User: The target is a PaaI family thioesterase from Algihabitans.

Target sequence: MTASDHDLHHRKLERMYAAAPFNGYYSGKMSISEGAARLEIPIQETFMHAAQAVHGTHYFKVLDDSCFFAAQSAVADVFLLTASFTLYFTRPIVGTHMVGDAKLVSQTRTQLIAEGVVLDENGKICGRGSGLFARSKHALETLPGYS

Starting binder: SVELTLRVPNKDVKALKEEAEKARKKAKEVRKLGIKVSVSARILRDEKGEPYLEIIIRLEAESISEGVKYAFLIADSVKAEPEAKLTVS

Backbone model:
Amino acid sequence: MTASDHDLHHRKLERMYAAAPFNGYYSGKMSISEGAARLEIPIQETFMHAAQAVHGTHYFKVLDDSCFFAAQSAVADVFLLTASFTLYFTRPIVGTHMVGDAKLVSQTRTQLIAEGVVLDENGKICGRGSGLFARSKHALETLPGYS
Amino acid sequence: SVELTLRVPNKDVKALKEEAEKARKKAKEVRKLGIKVSVSARILRDEKGEPYLEIIIRLEAESISEGVKYAFLIADSVKAEPEAKLTVS
């Protein structure tokens, strides 16, 4: 693939992410490059648990999505699936937004491993994790959002 | 499957037992929705001898997002420290 083909793939993935209805709830901005992804979401009041910090559910969304797309950036033929994910919560998050920042760290023929961190608005690491992703049977070009 | 591991620190063992019951009660509520849930709750001591409650929540749900949602619904019933471990497979 050419450098232009890689860039087109990444722009299509960003559009596919933005088009998925579940992702619309988060109002996130996904930025994808080769082997890397950054997801920024604004923090909504509905994210807060009783102790007035972001619920762990939202850490998982941000980190799983950013790790997934860091891996998917390197795979242009088929959609990936999360096979497993491990996440450590290390600090509470408050403030205006949170960021998932992920990179692909290992790729074999059948599996990819990506790792990342969850950051608060000040860039402080509040969680970290690693995901194992597997190739699916679904061709990316057949997915309506991949355009 | 989803597994969430939490710690609840408290010097009062009676308070830890009360926190364990809150988690079990919330898990029972989640089971009424047809979701397979187990909760393991043990009172342990750290390296300094301070007591804490270890809670392990295991769920099998129709989707990963549903499982994570209900794991944290149960976690919200207790005063856990912010550090936790989540595994999804």

Expert: All structures and binding effects here are computed predictions, not measurements.

User: I need a binder at least as good as the reference, meaning the best design so far. Does V68->A clear that bar?

Expert: No, it is predicted to fall far short. V68, on the binder's second helix, rests against target F60, and the mutant has no reliable bound pose. Alanine is probably too small to cover that ring.

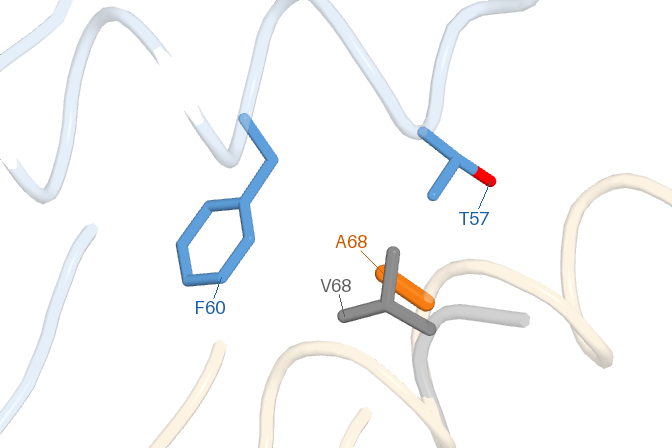
V68->A near target T57 and F60, with the old side chain gray, the new one orange and target residues blue. Only one of the repeated predictions is pictured each time, with dashes for its possible hydrogen bonds; the description keeps to bonds found in a majority of the models.

User: True or false: with E83->P, the binder no longer binds as well as the reference.

Expert: False; predicted binding is about the same. Either residue, on the binder's fourth strand, only grazes target F89, while binder P82 shifts from target P92 to T90. The reference stays.

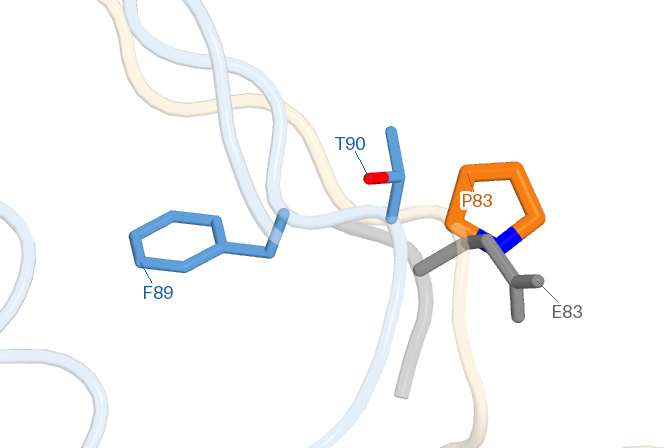
E83->P near target F89 and T90.

User: Tell me what A84->L/L86->A does to affinity.

Expert: It sharply lowers predicted affinity. Binder A84 and L86 form backbone hydrogen bonds with target F89 and L87, and binder L86 nestles among target F60, L87 and F89. No convincing complex remains. Crowding at 84 or lost hydrophobic bulk at 86 could be responsible.

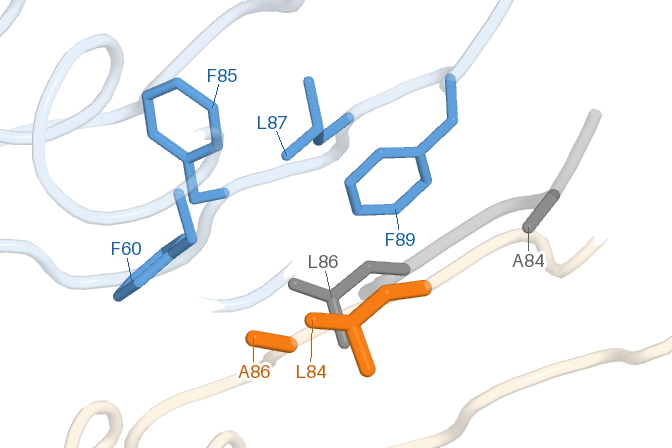
A84->L/L86->A overlaid on the reference pose, with target F60, F85, L87 and F89.

User: Does E81->Y/E83->P at least match the reference?

Expert: Yes, it is predicted to surpass it and becomes the reference. Binder loop residue E81 has no steady partner, whereas tyrosine lies against target P92, and binder P82 adds contacts with target T90 and R91. Since E83->P alone is neutral, the gain probably involves tyrosine, whose ring suits a proline surface.

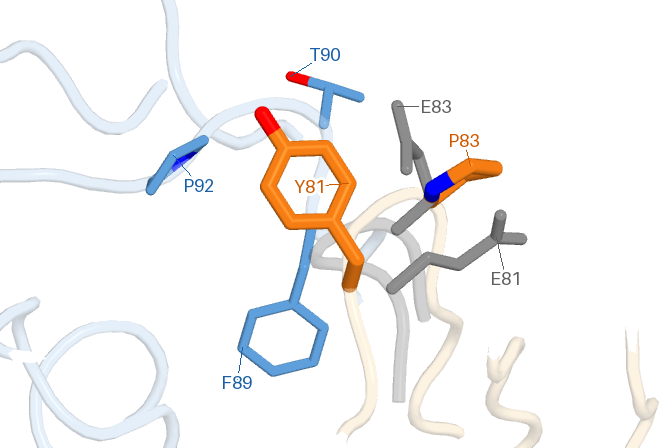
E81->Y/E83->P near target F89, T90 and P92.

User: True or false: L86->S/V88->I weakens binding.

Expert: True, modelled binding is far weaker, with no dependable pose. In the reference, both strand residues bond to the target's backbone, and binder L86 touches target F60 and F89. Polar serine probably suits those rings poorly, though isoleucine may contribute.

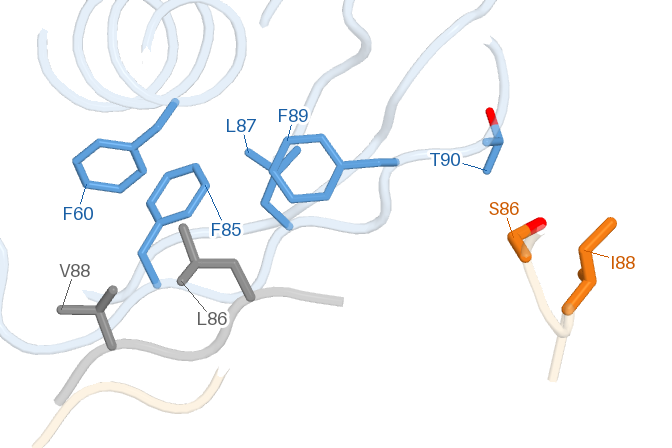
L86->S/V88->I overlaid on the reference pose, with target F60, F85, L87, F89 and T90.

User: What does I64->L/F72->L do to affinity?

Expert: It lowers predicted affinity. On the binder's second helix, L64 keeps target T82 but loses F60, while L72 retains phenylalanine's partners, target H55, G56, T57 and F89. Binder L86 also loses target F60, and binder Y81 and P82 lose target P92. Packing seems looser, but neither substitution can be singled out.

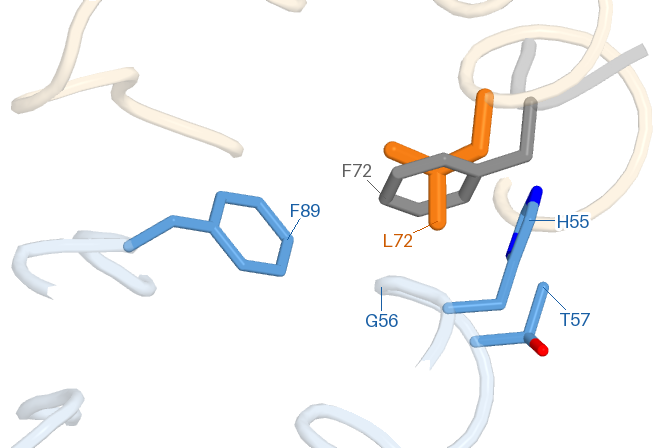
F72->L near target H55, G56, T57 and F89.

User: Does K85->Y clear the bar set by the reference?

Expert: No, it is predicted to fall far below it. Binder strand residue K85 lies against target T86 and Y88 and hydrogen-bonds to the latter. Tyrosine keeps only the packing with target Y88. Losing lysine's bond and flexible reach may outweigh a new contact between binder V88 and target F85.

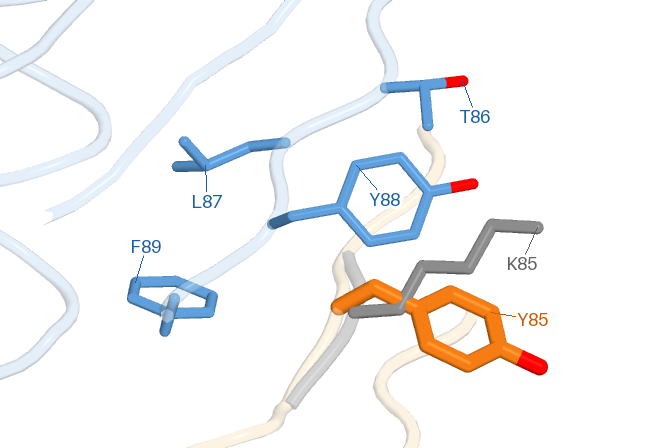
K85->Y near target T86, L87, Y88 and F89.

User: True or false: the V88->W mutant binds less well than the reference.

Expert: True, as modelled. Tryptophan keeps the strand's backbone bond to target F85 and reaches target T82, A83 and S84, while binder I64 loses target T82. Despite the added contacts, the large ring may fit awkwardly.

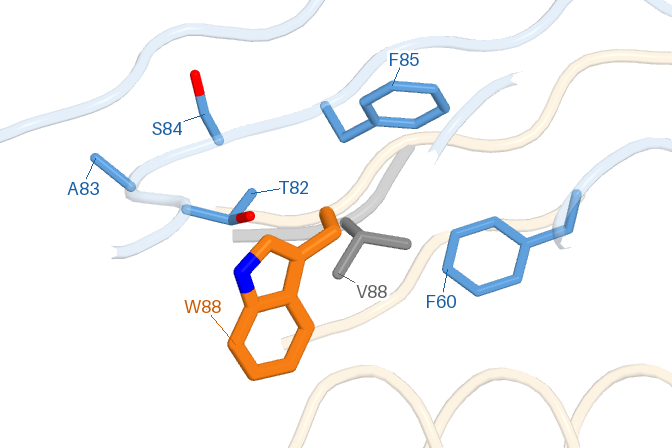
V88->W near target F60, T82, A83, S84 and F85.

User: Tell me how I64->A affects affinity.

Expert: It leaves predicted affinity about unchanged, so the reference stays. Alanine gives up target F60 and T82, suggesting this helix position needs little bulk. Elsewhere, binder Y81 moves from target P92 to H49, binder P83 gains target F89, and binder P82 leaves target T90 and R91.

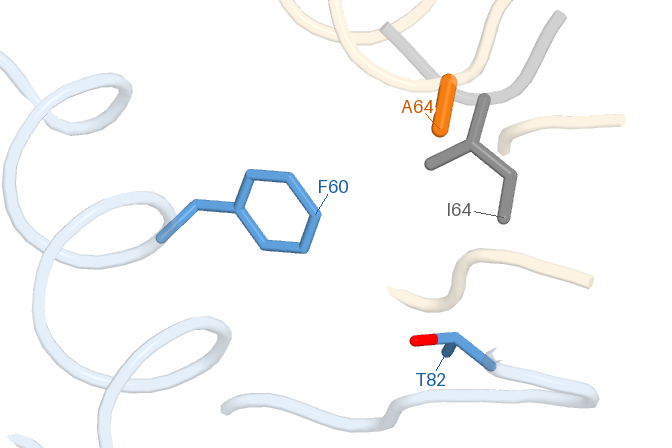
I64->A near target F60 and T82.

User: Is A84->S/T87->P at least as good as the reference?

Expert: No, it is predicted to be far worse, with no credible pose. Binder A84 sits against target F89, while binder T87 only brushes target F85 and T86. Proline may distort the pairing strand, or serine may be too polar beside the ring.

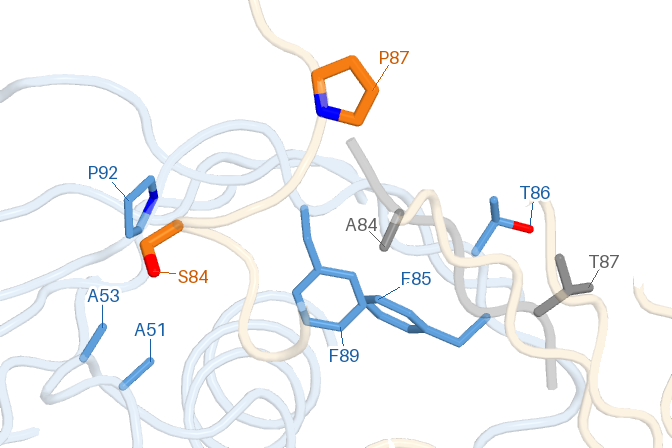
A84->S/T87->P overlaid on the reference pose, with target A51, A53, F85, T86, F89 and P92.

User: True or false: I64->A/Y70->R costs binding strength.

Expert: False; it is predicted to bind better and becomes the reference. The contact changes repeat those of the neutral I64->A mutant, pointing to Y70->R, at least in this pairing. Neither tyrosine nor arginine at that helix position steadily touches the target, so contacts don't explain the gain.

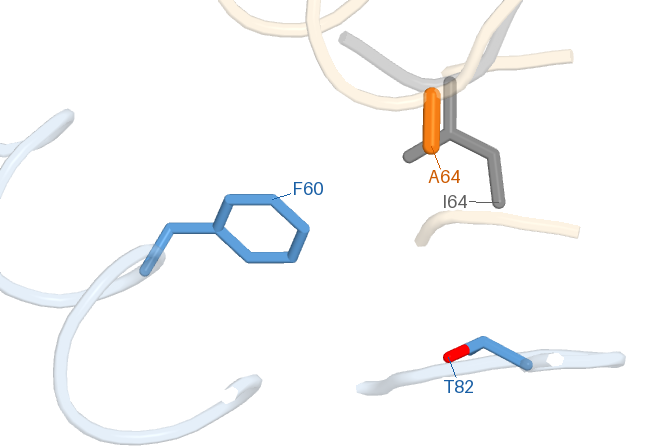
I64->A beside target F60 and T82.

User: What happens to affinity with P82->R/P83->F?

Expert: It is predicted to drop. Both binder prolines lean on target F89. Arginine finds no steady partner, and phenylalanine meets target Y88 instead. Binder F72, D76 and Y81 lose target T57, H55 and H49, respectively, while other contacts form, suggesting a less favorable seating.

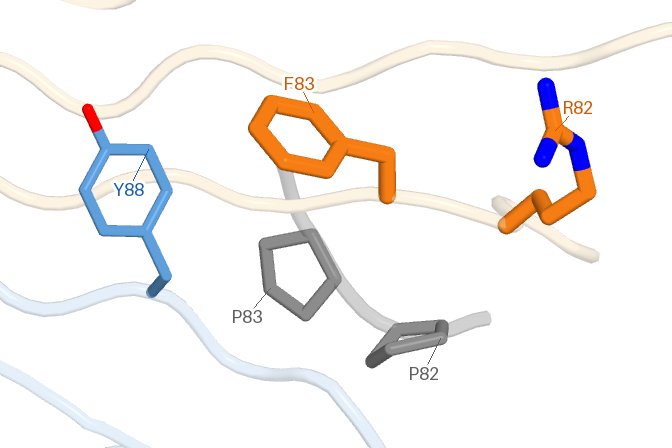
P82->R/P83->F near target Y88, with the old binder overlaid on the new pose.

User: I need to match the reference. Does D76->S manage that?

Expert: No, its computed binding falls short. D76, on the binder's second helix, touches and hydrogen-bonds to target H55. Serine does neither, probably because it lacks the carboxylate's reach and charge.

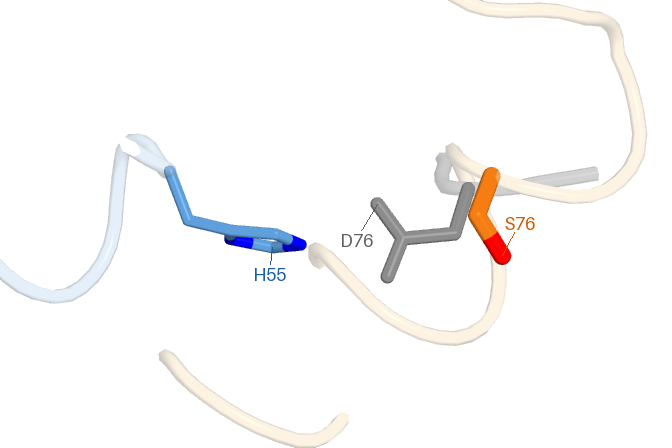
D76->S near target H55.

User: True or false: with A61->S/P83->E, binding falls below the reference.

Expert: True, predicted binding is weaker. Binder loop position 61 has no steady contact either way. Glutamate only skims target F89, where proline rests against it, and binder D76 loses its bond to target H55. Proline's rigidity may matter in this reference, though the substitutions aren't separated.

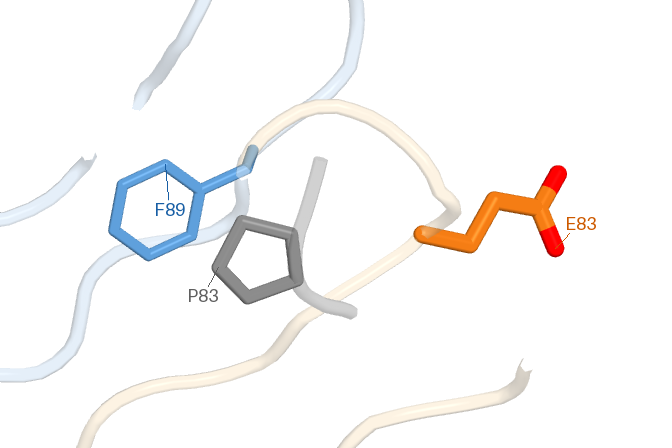
P83->E near target F89, with the old binder overlaid on the new pose.

User: Tell me the effect of F72->D/A84->V on affinity.

Expert: It lowers expected affinity. Aspartate keeps target G56 and T57 and bonds to the latter's backbone, but loses phenylalanine's contact with target H55. Valine preserves the backbone bond to target F89. Burying a charge may be costly, as may valine's extra bulk.

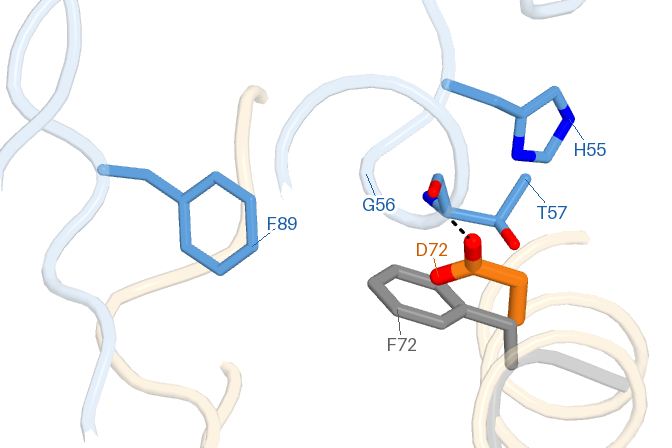
F72->D near target H55, G56, T57 and F89.

User: Does Y81->P/A84->V hold up against the reference?

Expert: No, it is predicted to fall short. Proline loses tyrosine's contacts with target H49 and A51, and binder D76 leaves target H55. Valine keeps its backbone bond and adds packing against target F89. The missing ring may matter, but both A84->V mutants fare worse, so valine remains suspect.

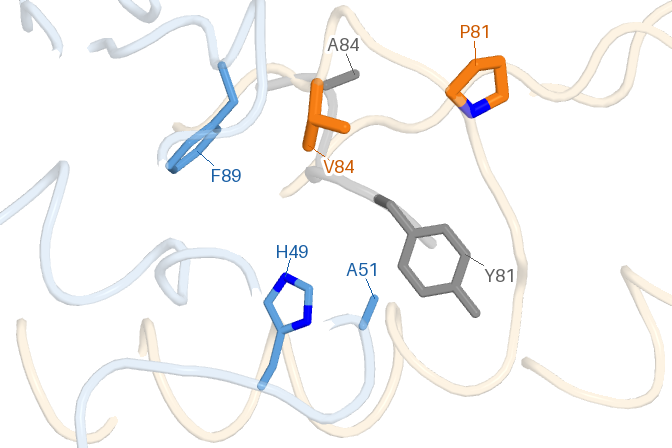
Y81->P/A84->V near target H49, A51 and F89.

User: True or false: P82->R alone weakens binding.

Expert: False; predicted binding is far stronger, making this the reference. Arginine gives up proline's contact with target F89 without gaining a steady partner, and binder Y81 loses target H49, so contacts don't explain the improvement. The result does implicate phenylalanine in the earlier P82->R/P83->F loss.

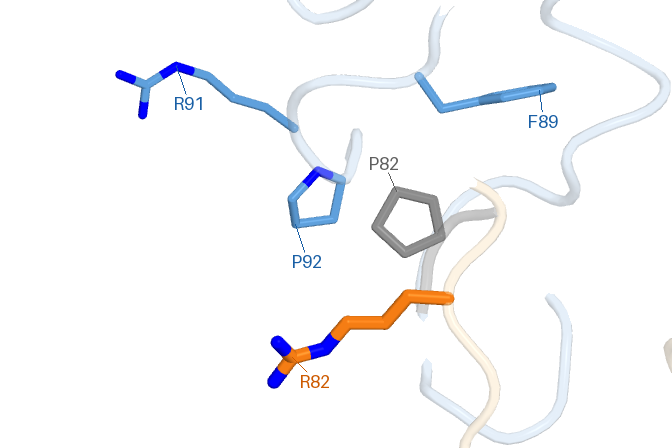
P82->R near target F89, R91 and P92.

User: Which design is best overall?

Expert: The one carrying I64->A/Y70->R/E81->Y/P82->R/E83->P, which has a confidently modelled interface and is predicted to bind far better than the start.

Final sequence: SVELTLRVPNKDVKALKEEAEKARKKAKEVRKLGIKVSVSARILRDEKGEPYLEIIIRLEAESASEGVKRAFLIADSVKAYRPAKLTVS

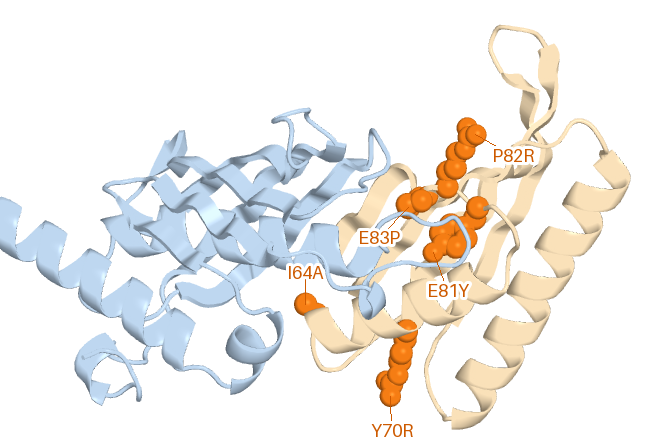
The final complex, with the target pale blue, the binder pale orange and substituted side chains as orange spheres.

User: What does this target want from a binder?

Expert: The predictions favor a strand whose A84, L86 and V88 pair with the backbone of target F89, L87 and F85. Hydrophobic binder V68, L86 and V88 cover target F60, and aromatic binder F72 spans target H55, G56, T57 and F89. Binder D76 offers a carboxylate to target H55, and binder K85 lays a long, flexible side chain against target Y88.

They also favor binder Y81 with P83, and arginine at 70 and 82 for reasons the contacts leave open, while alanine suffices at 64. They argue against shrinking binder V68 or D76 and against aromatic rings at 83, 85 or 88. Less certainly, since the evidence comes from paired substitutions, they disfavor enlarging binder A84, replacing F72 or L86, and placing proline at 81 or 87.